# A nanobody against a Spo0A C-terminal domain

The site posed a problem of mixed chemistry. Its helices placed acidic and basic side chains among hydrophobic ones, while the neighboring loops, rich in glycine and proline, offered mainly backbone groups and small nonpolar surfaces. A binder had to satisfy both with one face. The target was the sporulation initiation factor Spo0A C-terminal domain-containing protein of a Lachnospiraceae bacterium.

Target sequence: MEKNYVSELLIKIGINPSYRGYPFLVHIIHHAASDENGPFLTSKALYQNAAAHYHVSPDSIQHSIRTILDTYWGQNNGKYFCNVTGYPNAGPLPPKEFIAVLSDYLRRNPG

Starting nanobody: EVQLVESGGGVVQPGGSLRLSCVASRIPVSSVMMAWYRQTPGNQRDWLATIFTRGYTSYADSVKGRFTVSRDNAKNTVYLQMNSLRPEDTALYYCRDSNGNYWGQGTLVTVSS

Computed backbone of the complex, before any changes:
């Protein structure tokens, strides 16, 4: 699975690629979707892997992801999320479930 | 702390069916992603199915069409309905609260003539 495909999905659902944390989110979702044991790795493991890759702290990863997602849900993007992924438009998802839903979508729709 | 208790495992013939149950305590099963995994000796746990907080379900290719995950919020219980069982489905089956990373102790399923 190509990282560009993950980035295309994020843009399609309306994630703003200008945020500092955007590459972190692409990396994390790509990792979760590519892992043989499915997209449901722990948040700690996902954040630690991204932290090692980008040479930042895991807390910086977590904060950056939270900032992107809080902004995303605050802009009422649930309709785009539902239209693209098929998951219910029932308001904000926590970061772990957001990552899991998109990783599941990518496994079912390989590029 | 969250506790998960699996039950319903047993010995069944190939082609048979079993329903596994996972009773959760101290957390509503509808508030987290609940998942089923299985493990054979010497191997890592394999993901089988997830039920998301909003009721969507997802399955590994190896079990899609044969296994169904569901839940009963009133009983705080998650189920795995396993149909068309095969000898390769023999394993220790675990449920997991994927948000909090809590695991049950497992229930053994043996598919044998």
């Amino acid at each position: 699975m190509e990282k560009n495909y993950v980035s295309e999905l994020l843009i399609k659902i309306g994630i703003n690629p200008s945020y500092r944390g955007y590459p972190f989110l692409v990396h994390i979702i790509h990792h979760a979707a590519s892992d043989e044991n499915g997209p449901f790795l722990t948040s700690k493991a996902l954040y630690q892997n991204a932290a090692a890759h980008y040479h930042v702290s895991p807390d910086s990863i977590q904060h950056s992801i939270r900032t992107i997602l809080d902004t995303y849900w605050g802009q009422n993007n649930g309709k785009y999320f539902c239209n693209v992924t098929g998951y219910p438009n029932a308001g904000p998802l926590p970061p772990k479930e957001f990552i899991a839903v998109l990783s599941d979508y990518l496994r079912r729709n390989p590029g | 702390e969250v506790q998960l208790v699996e039950s319903g495992g047993g010995v069944v013939q190939p082609g048979g069916s079993l329903r596994l149950s996972c009773v959760a305590s101290r957390i509503p099963v509808s508030s987290v992603m609940m998942a089923w995994y299985r493990q054979t000796p010497g191997n890592q746990r394999d993901w089988l199915a997830t039920i998301f907080t909003r009721g969507y379900t997802s399955y590994a290719d190896s079990v899609k069409g044969r296994f169904t995950v569901s839940r009963d919020n009133a009983k705080n219980t998650v189920y795995l309905q396993m149909n068309s069982l095969r000898p390769e489905d023999t394993a220790l089956y675990y449920c997991r609260d994927s948000n909090g990373n809590y695991w049950g102790q497992g229930t053994l399923v043996t598919v044998s003539s």

All structures and binding changes described here were computed, and none was measured. Residues were numbered sequentially along each chain, without an antibody numbering scheme. Each variant was made from, and compared with, the working design, meaning the best one so far.

## S98Y

The CDR3 edit S98Y gave a predicted loss. Serine had only grazed target K96, whereas tyrosine packed against target P39, and binder Y56 gained a hydrogen bond to target R108. These added contacts did not explain the loss, and the starting nanobody remained the working design.

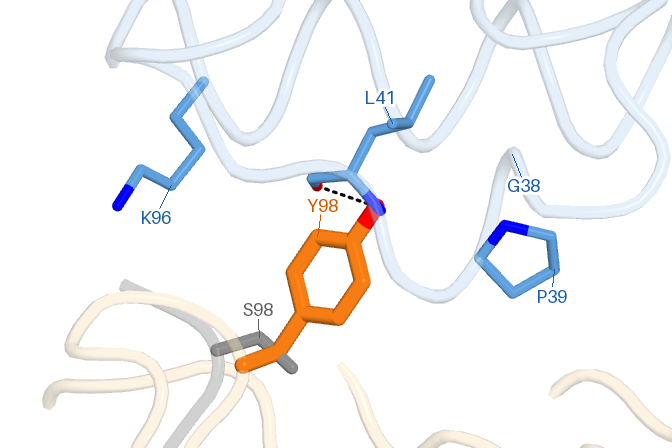
S98Y near target P39 and K96, with the old side chain gray, the new one orange and target residues blue. The close-ups each come from a single predicted structure, whose polar contacts are dashed; some don't hold up in repeat predictions, and the text doesn't count them.

## R54K

With R54K in CDR2, predicted affinity fell. Arginine had packed against target A90 and L93 and hydrogen-bonded to the backbone of G91 and P92, while lysine lay against Y87 and N89 instead. Charge alone was apparently insufficient, perhaps because arginine's broad guanidinium group could bridge neighboring carbonyls. R54 was retained.

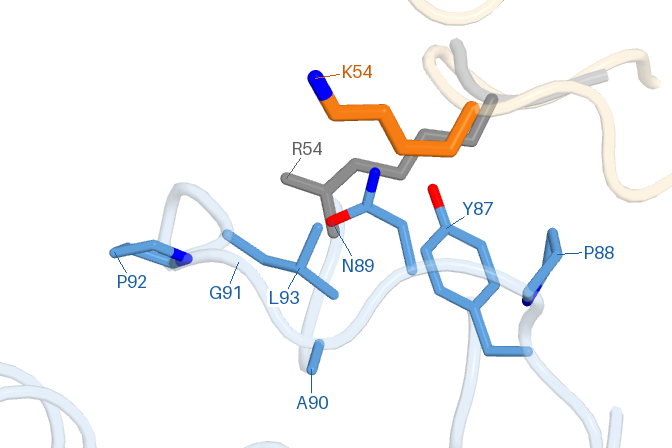
R54K beside the target loop from Y87 to L93.

## R54Y, Y56L and R96K

Combining R54Y and Y56L in CDR2 with R96K in CDR3 caused a large predicted loss, and no reliable complex emerged. The original residues had all hydrogen-bonded to target backbone: R54 at G91 and P92, Y56 at G86, and R96 at F40. Blame could not be divided among the edits, and all were discarded.

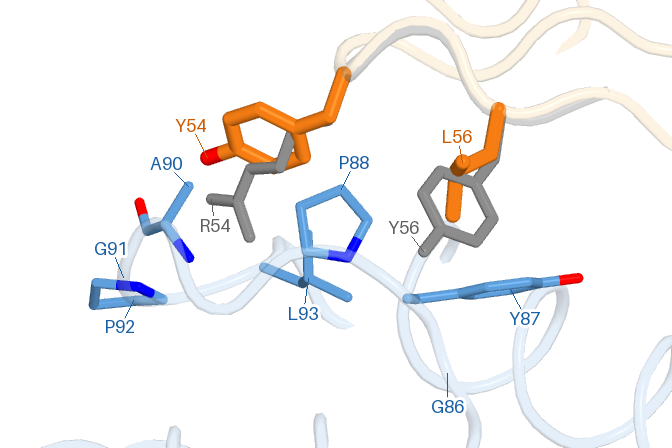
R54Y and Y56L laid onto the earlier design's pose, near target G86, Y87, P88 and L93.

## S58H

S58H in CDR2 was predicted to diminish binding sharply, leaving the nanobody's placement uncertain. Serine had hydrogen-bonded to D104 on a target helix. A small hydroxyl suits a nearby carboxylate, and the imidazole ring may have been too bulky to replace it. Serine stayed.

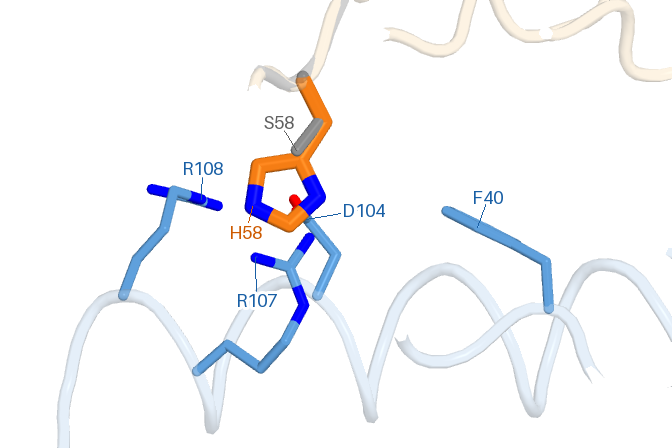
S58H superimposed on the earlier design's pose, with target F40, D104, R107 and R108.

## T50Y, S98D and N99Q

Predicted affinity decreased steeply when T50Y in CDR2 accompanied S98D and N99Q in CDR3. T50 had made no steady contact, and the other two had merely brushed target K96. Those sparse contacts offered no explanation, nor could the variant be docked with confidence. It was set aside.

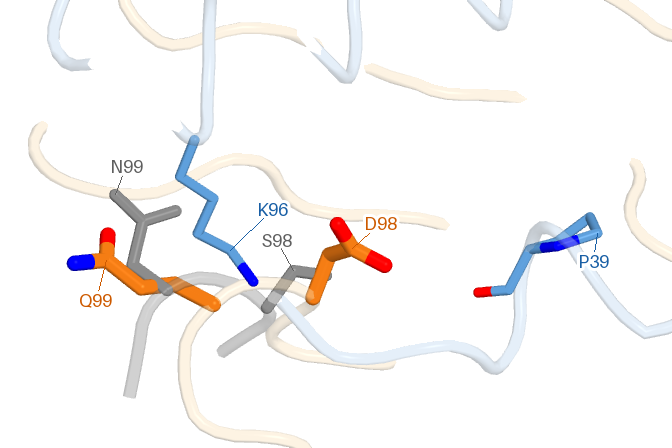
N99Q and S98D with target P39 and K96.

## M33Y, T50W and Y56G

M33Y in CDR1, together with T50W and Y56G, was predicted to be strongly deleterious and yielded no dependable structure. M33 had packed against target K96, E97 and A100, and Y56 against G86, Y87 and P88. Crowding by the new rings or removal of the old one could have been responsible. None was kept.

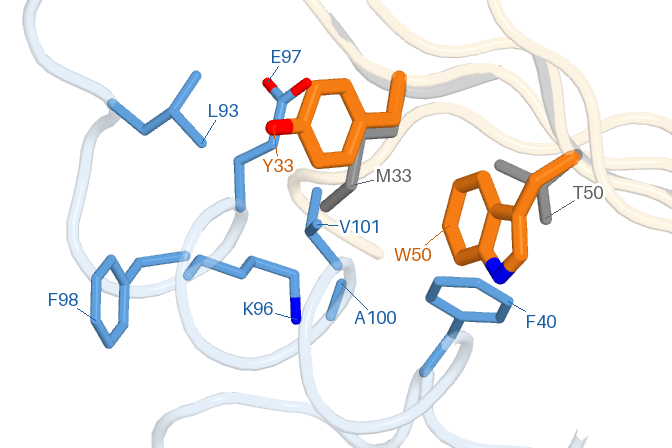
M33Y and T50W placed on the earlier design's pose, near target F40, K96, E97 and A100.

## R54N

R54N alone brought a large predicted loss, with no well-defined binding mode. Asparagine can donate hydrogen bonds, but it is neutral and was probably too short to reach the target G91 and P92 backbone as arginine had. R54 again stayed.

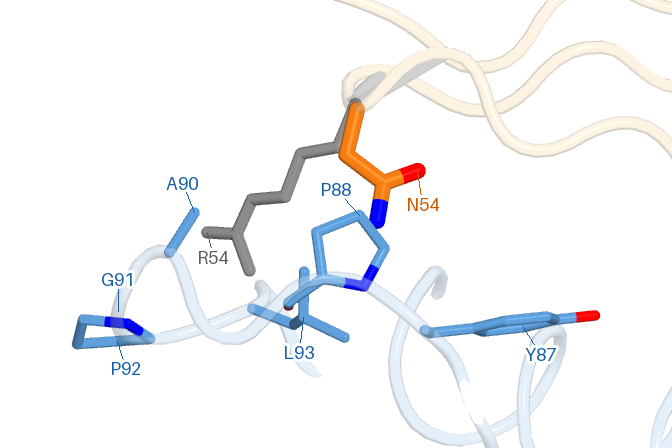
R54N overlaid on the earlier design's pose, beside target A90, G91, P92 and L93.

## N99D

Predicted affinity rose with N99D. Asparagine had scarcely met target K96, but aspartate packed against K96 and S43 and hydrogen-bonded to both the side chain and backbone of S43. A carboxylate accepts such bonds well, and the nearby lysine may have favored its charge. Binder Y56 also traded packing on target G86 for a hydrogen bond to R108. This variant became the working design.

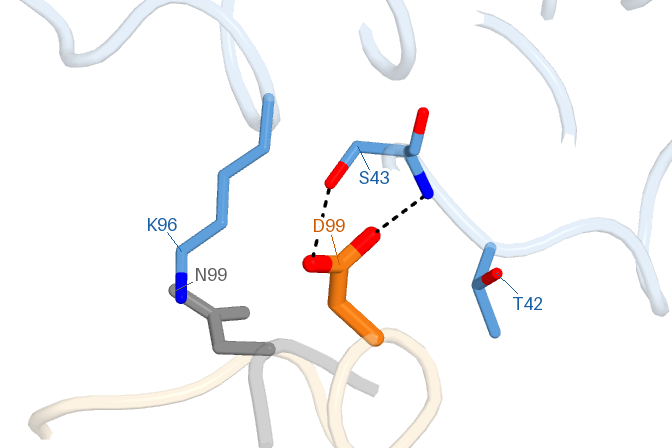
N99D with target T42, S43 and K96.

## M33I, Y56K and S98Y

Together, M33I, Y56K and S98Y produced a large predicted gain. I33 kept only target E97 from methionine's contacts. K56 packed against target G86 and Y87, giving up tyrosine's bond to R108, and Y98 exchanged serine's glancing contact with target T42 for packing on P39.

Elsewhere in CDR2, F52 shifted its packing from target E97 to D104, while T53 and the R54 backbone gained hydrogen bonds to target Y87. The benefit may have come from a better seating of this whole loop. No edit could be credited individually, especially since S98Y alone had been unfavorable in the starting nanobody. All three joined N99D in the working design.

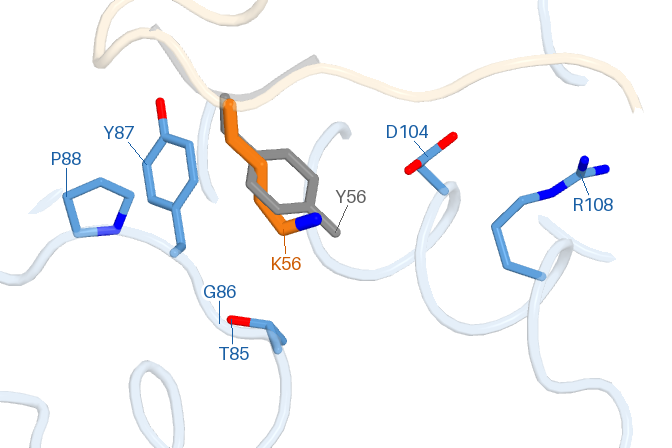
Y56K near target G86, Y87, P88 and R108.

## Y59N

Y59N in CDR2 was predicted to be neutral. Both residues hydrogen-bonded to target R108 through their backbone, which probably made the side chain unimportant to that contact. The working design kept tyrosine.

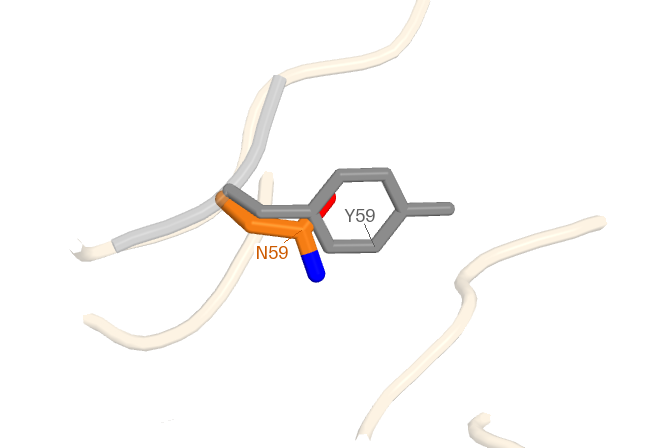
Y59N, with no target residue close enough to be drawn.

## I33L, F52Y and N101S

Predicted affinity dropped sharply with I33L, F52Y and the CDR3 edit N101S, and the complex could not be modelled reliably. I33 had packed on target E97, N101 had just reached T42, and F52 had nestled among Y87, A100, V101 and D104. That partly hydrophobic patch may have lacked room for a hydroxyl, although F52Y was not tested alone. The edits were dropped.

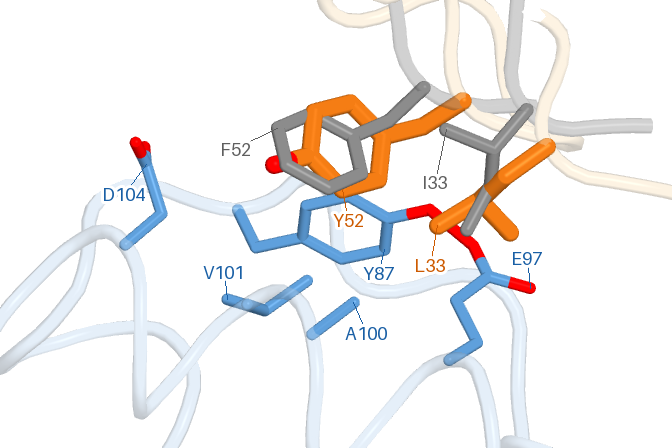
F52Y and I33L with target Y87, E97, A100, V101 and D104.

## G100Y

G100Y in CDR3 was predicted to diminish binding. Neither residue contacted the target steadily, and binder D99 even gained a salt bridge to target K96, so the contacts did not account for the result. The loop may have needed glycine's backbone freedom, and glycine was retained.

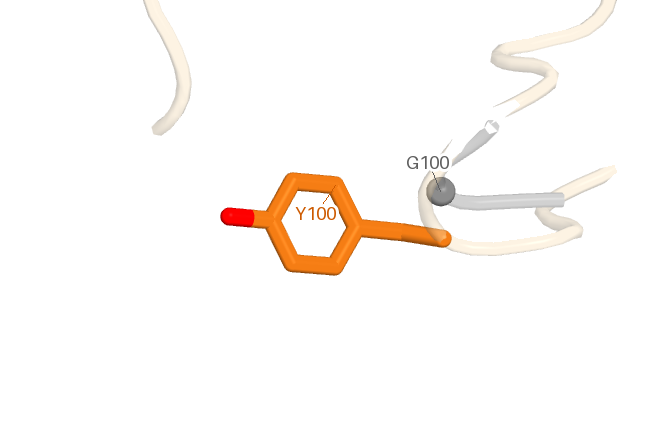
G100Y, shown without target residues because none was near enough.

## T53V, R54Q and S58D

A large predicted loss followed T53V, R54Q and S58D, with no trustworthy pose. Valine lacked the hydroxyl with which T53 had bonded to target Y87 and E97. Glutamine shortened the side chain that had spanned the target loop, and aspartate put a negative charge where serine had bonded to D104. Any of these could have contributed, and none was adopted.

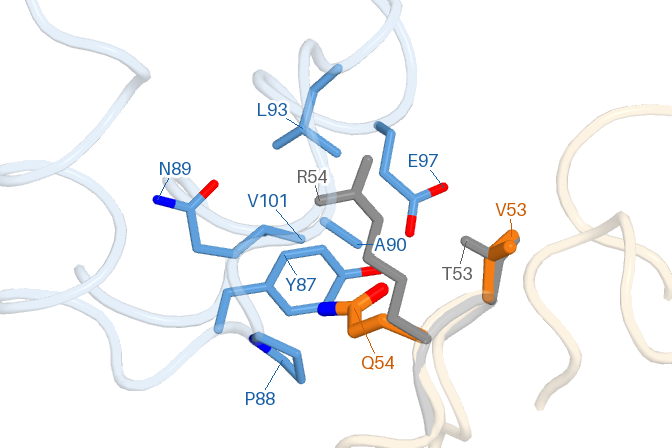
R54Q and T53V laid onto the earlier design's pose, near target Y87, L93, E97 and V101.

## I33V, K56N and R96L

I33V, K56N and R96L were jointly predicted to be highly deleterious, leaving the binding geometry unresolved. The first two shortened side chains that had packed on target E97 and on G86 and Y87, respectively. Leucine could not reproduce arginine's hydrogen bond to the target F40 backbone. Their effects were inseparable, and the working design stood.

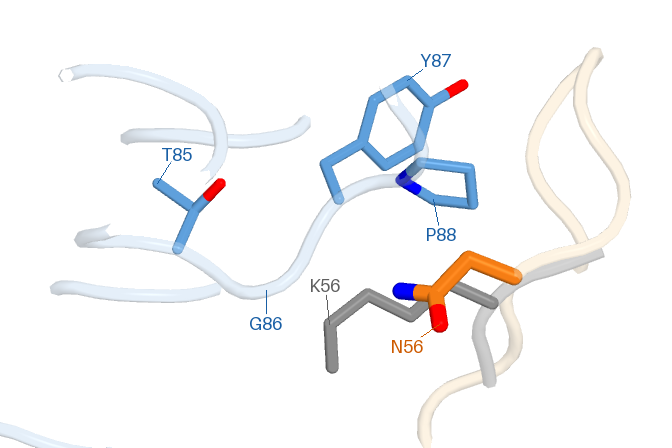
K56N beside target T85, G86, Y87 and P88.

## R54S, K56Y and Y98S

Predicted affinity fell steeply with R54S and the reversions K56Y and Y98S. S54 still contacted target Y87 and P88, but lost arginine's packing on A90 and L93 and its bonds to the P88, G91 and P92 backbone. Y56 added packing on target P88 and bonds to R108 and the T85 backbone, while S98 left P39 and only skimmed T42. Binder T53 and Y59 lost their bonds to target Y87 and R108, respectively. The shortened residue 54 was a plausible contributor, though not isolated here. The variant was discarded.

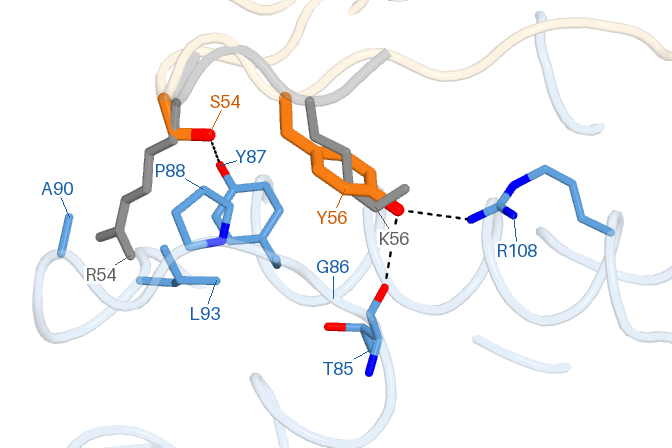
R54S and K56Y with target T85, Y87, P88, L93 and R108.

## K56D, S58E and Y59P

K56D, S58E and Y59P led to a large predicted decrease in affinity and no credible docking. Aspartate reversed the charge beside target G86 and Y87, glutamate risked repulsion from D104, and proline may have distorted the backbone that had bonded to R108. These possibilities could not be separated, and the edits were not kept.

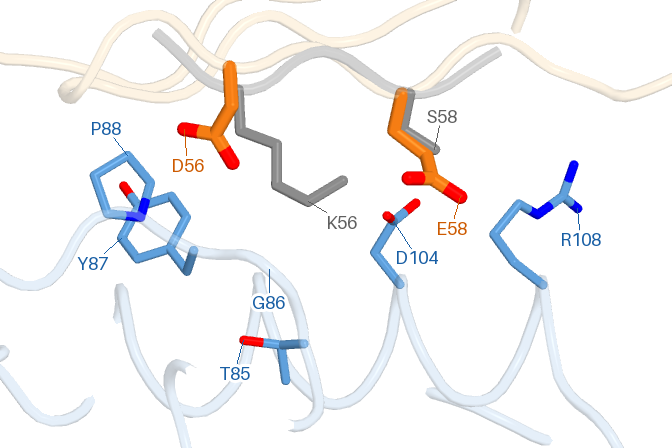
K56D and S58E superimposed on the earlier design's pose, near target G86, Y87, D104 and R108.

## The resulting design

The best design carried M33I, Y56K, S98Y and N99D. It had a confidently modelled interface and a large predicted gain over the starting nanobody.

Final sequence: EVQLVESGGGVVQPGGSLRLSCVASRIPVSSVIMAWYRQTPGNQRDWLATIFTRGKTSYADSVKGRFTVSRDNAKNTVYLQMNSLRPEDTALYYCRDYDGNYWGQGTLVTVSS

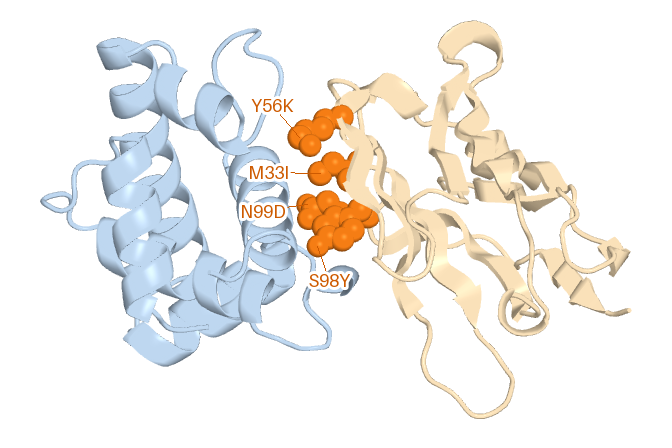
The whole final complex, with the target pale blue, the binder pale orange and side chains that differ from the start as orange spheres.

## What this target asked of a binder

The predictions favored an interface centered on CDR2. The clearest preferences, from single edits, were a long arginine at 54 to engage the target's loop backbone, a small serine at 58 facing target D104, and, in CDR3, an aspartate at 99 beside target S43 and K96. Binder F52 supplied a nonpolar ring against target A100 and V101, and T53 a hydroxyl between Y87 and E97. I33, K56 and Y98 were favored as a set.

Around target P39 and F40, the modelled interface used binder R96 and framework residues Y37, R45, W47 and W103, while D61 formed a salt bridge with target R108. The framework contacts went untested. Position 59 tolerated asparagine, apparently because its contact ran through the backbone.

The predictions argued against replacing R54, even with lysine, and against bulky rings at 58 or 100. Less certainly, since the evidence came from combined edits, they disfavored acids at 58, an added hydroxyl at 52 and the loss of T53 or R96.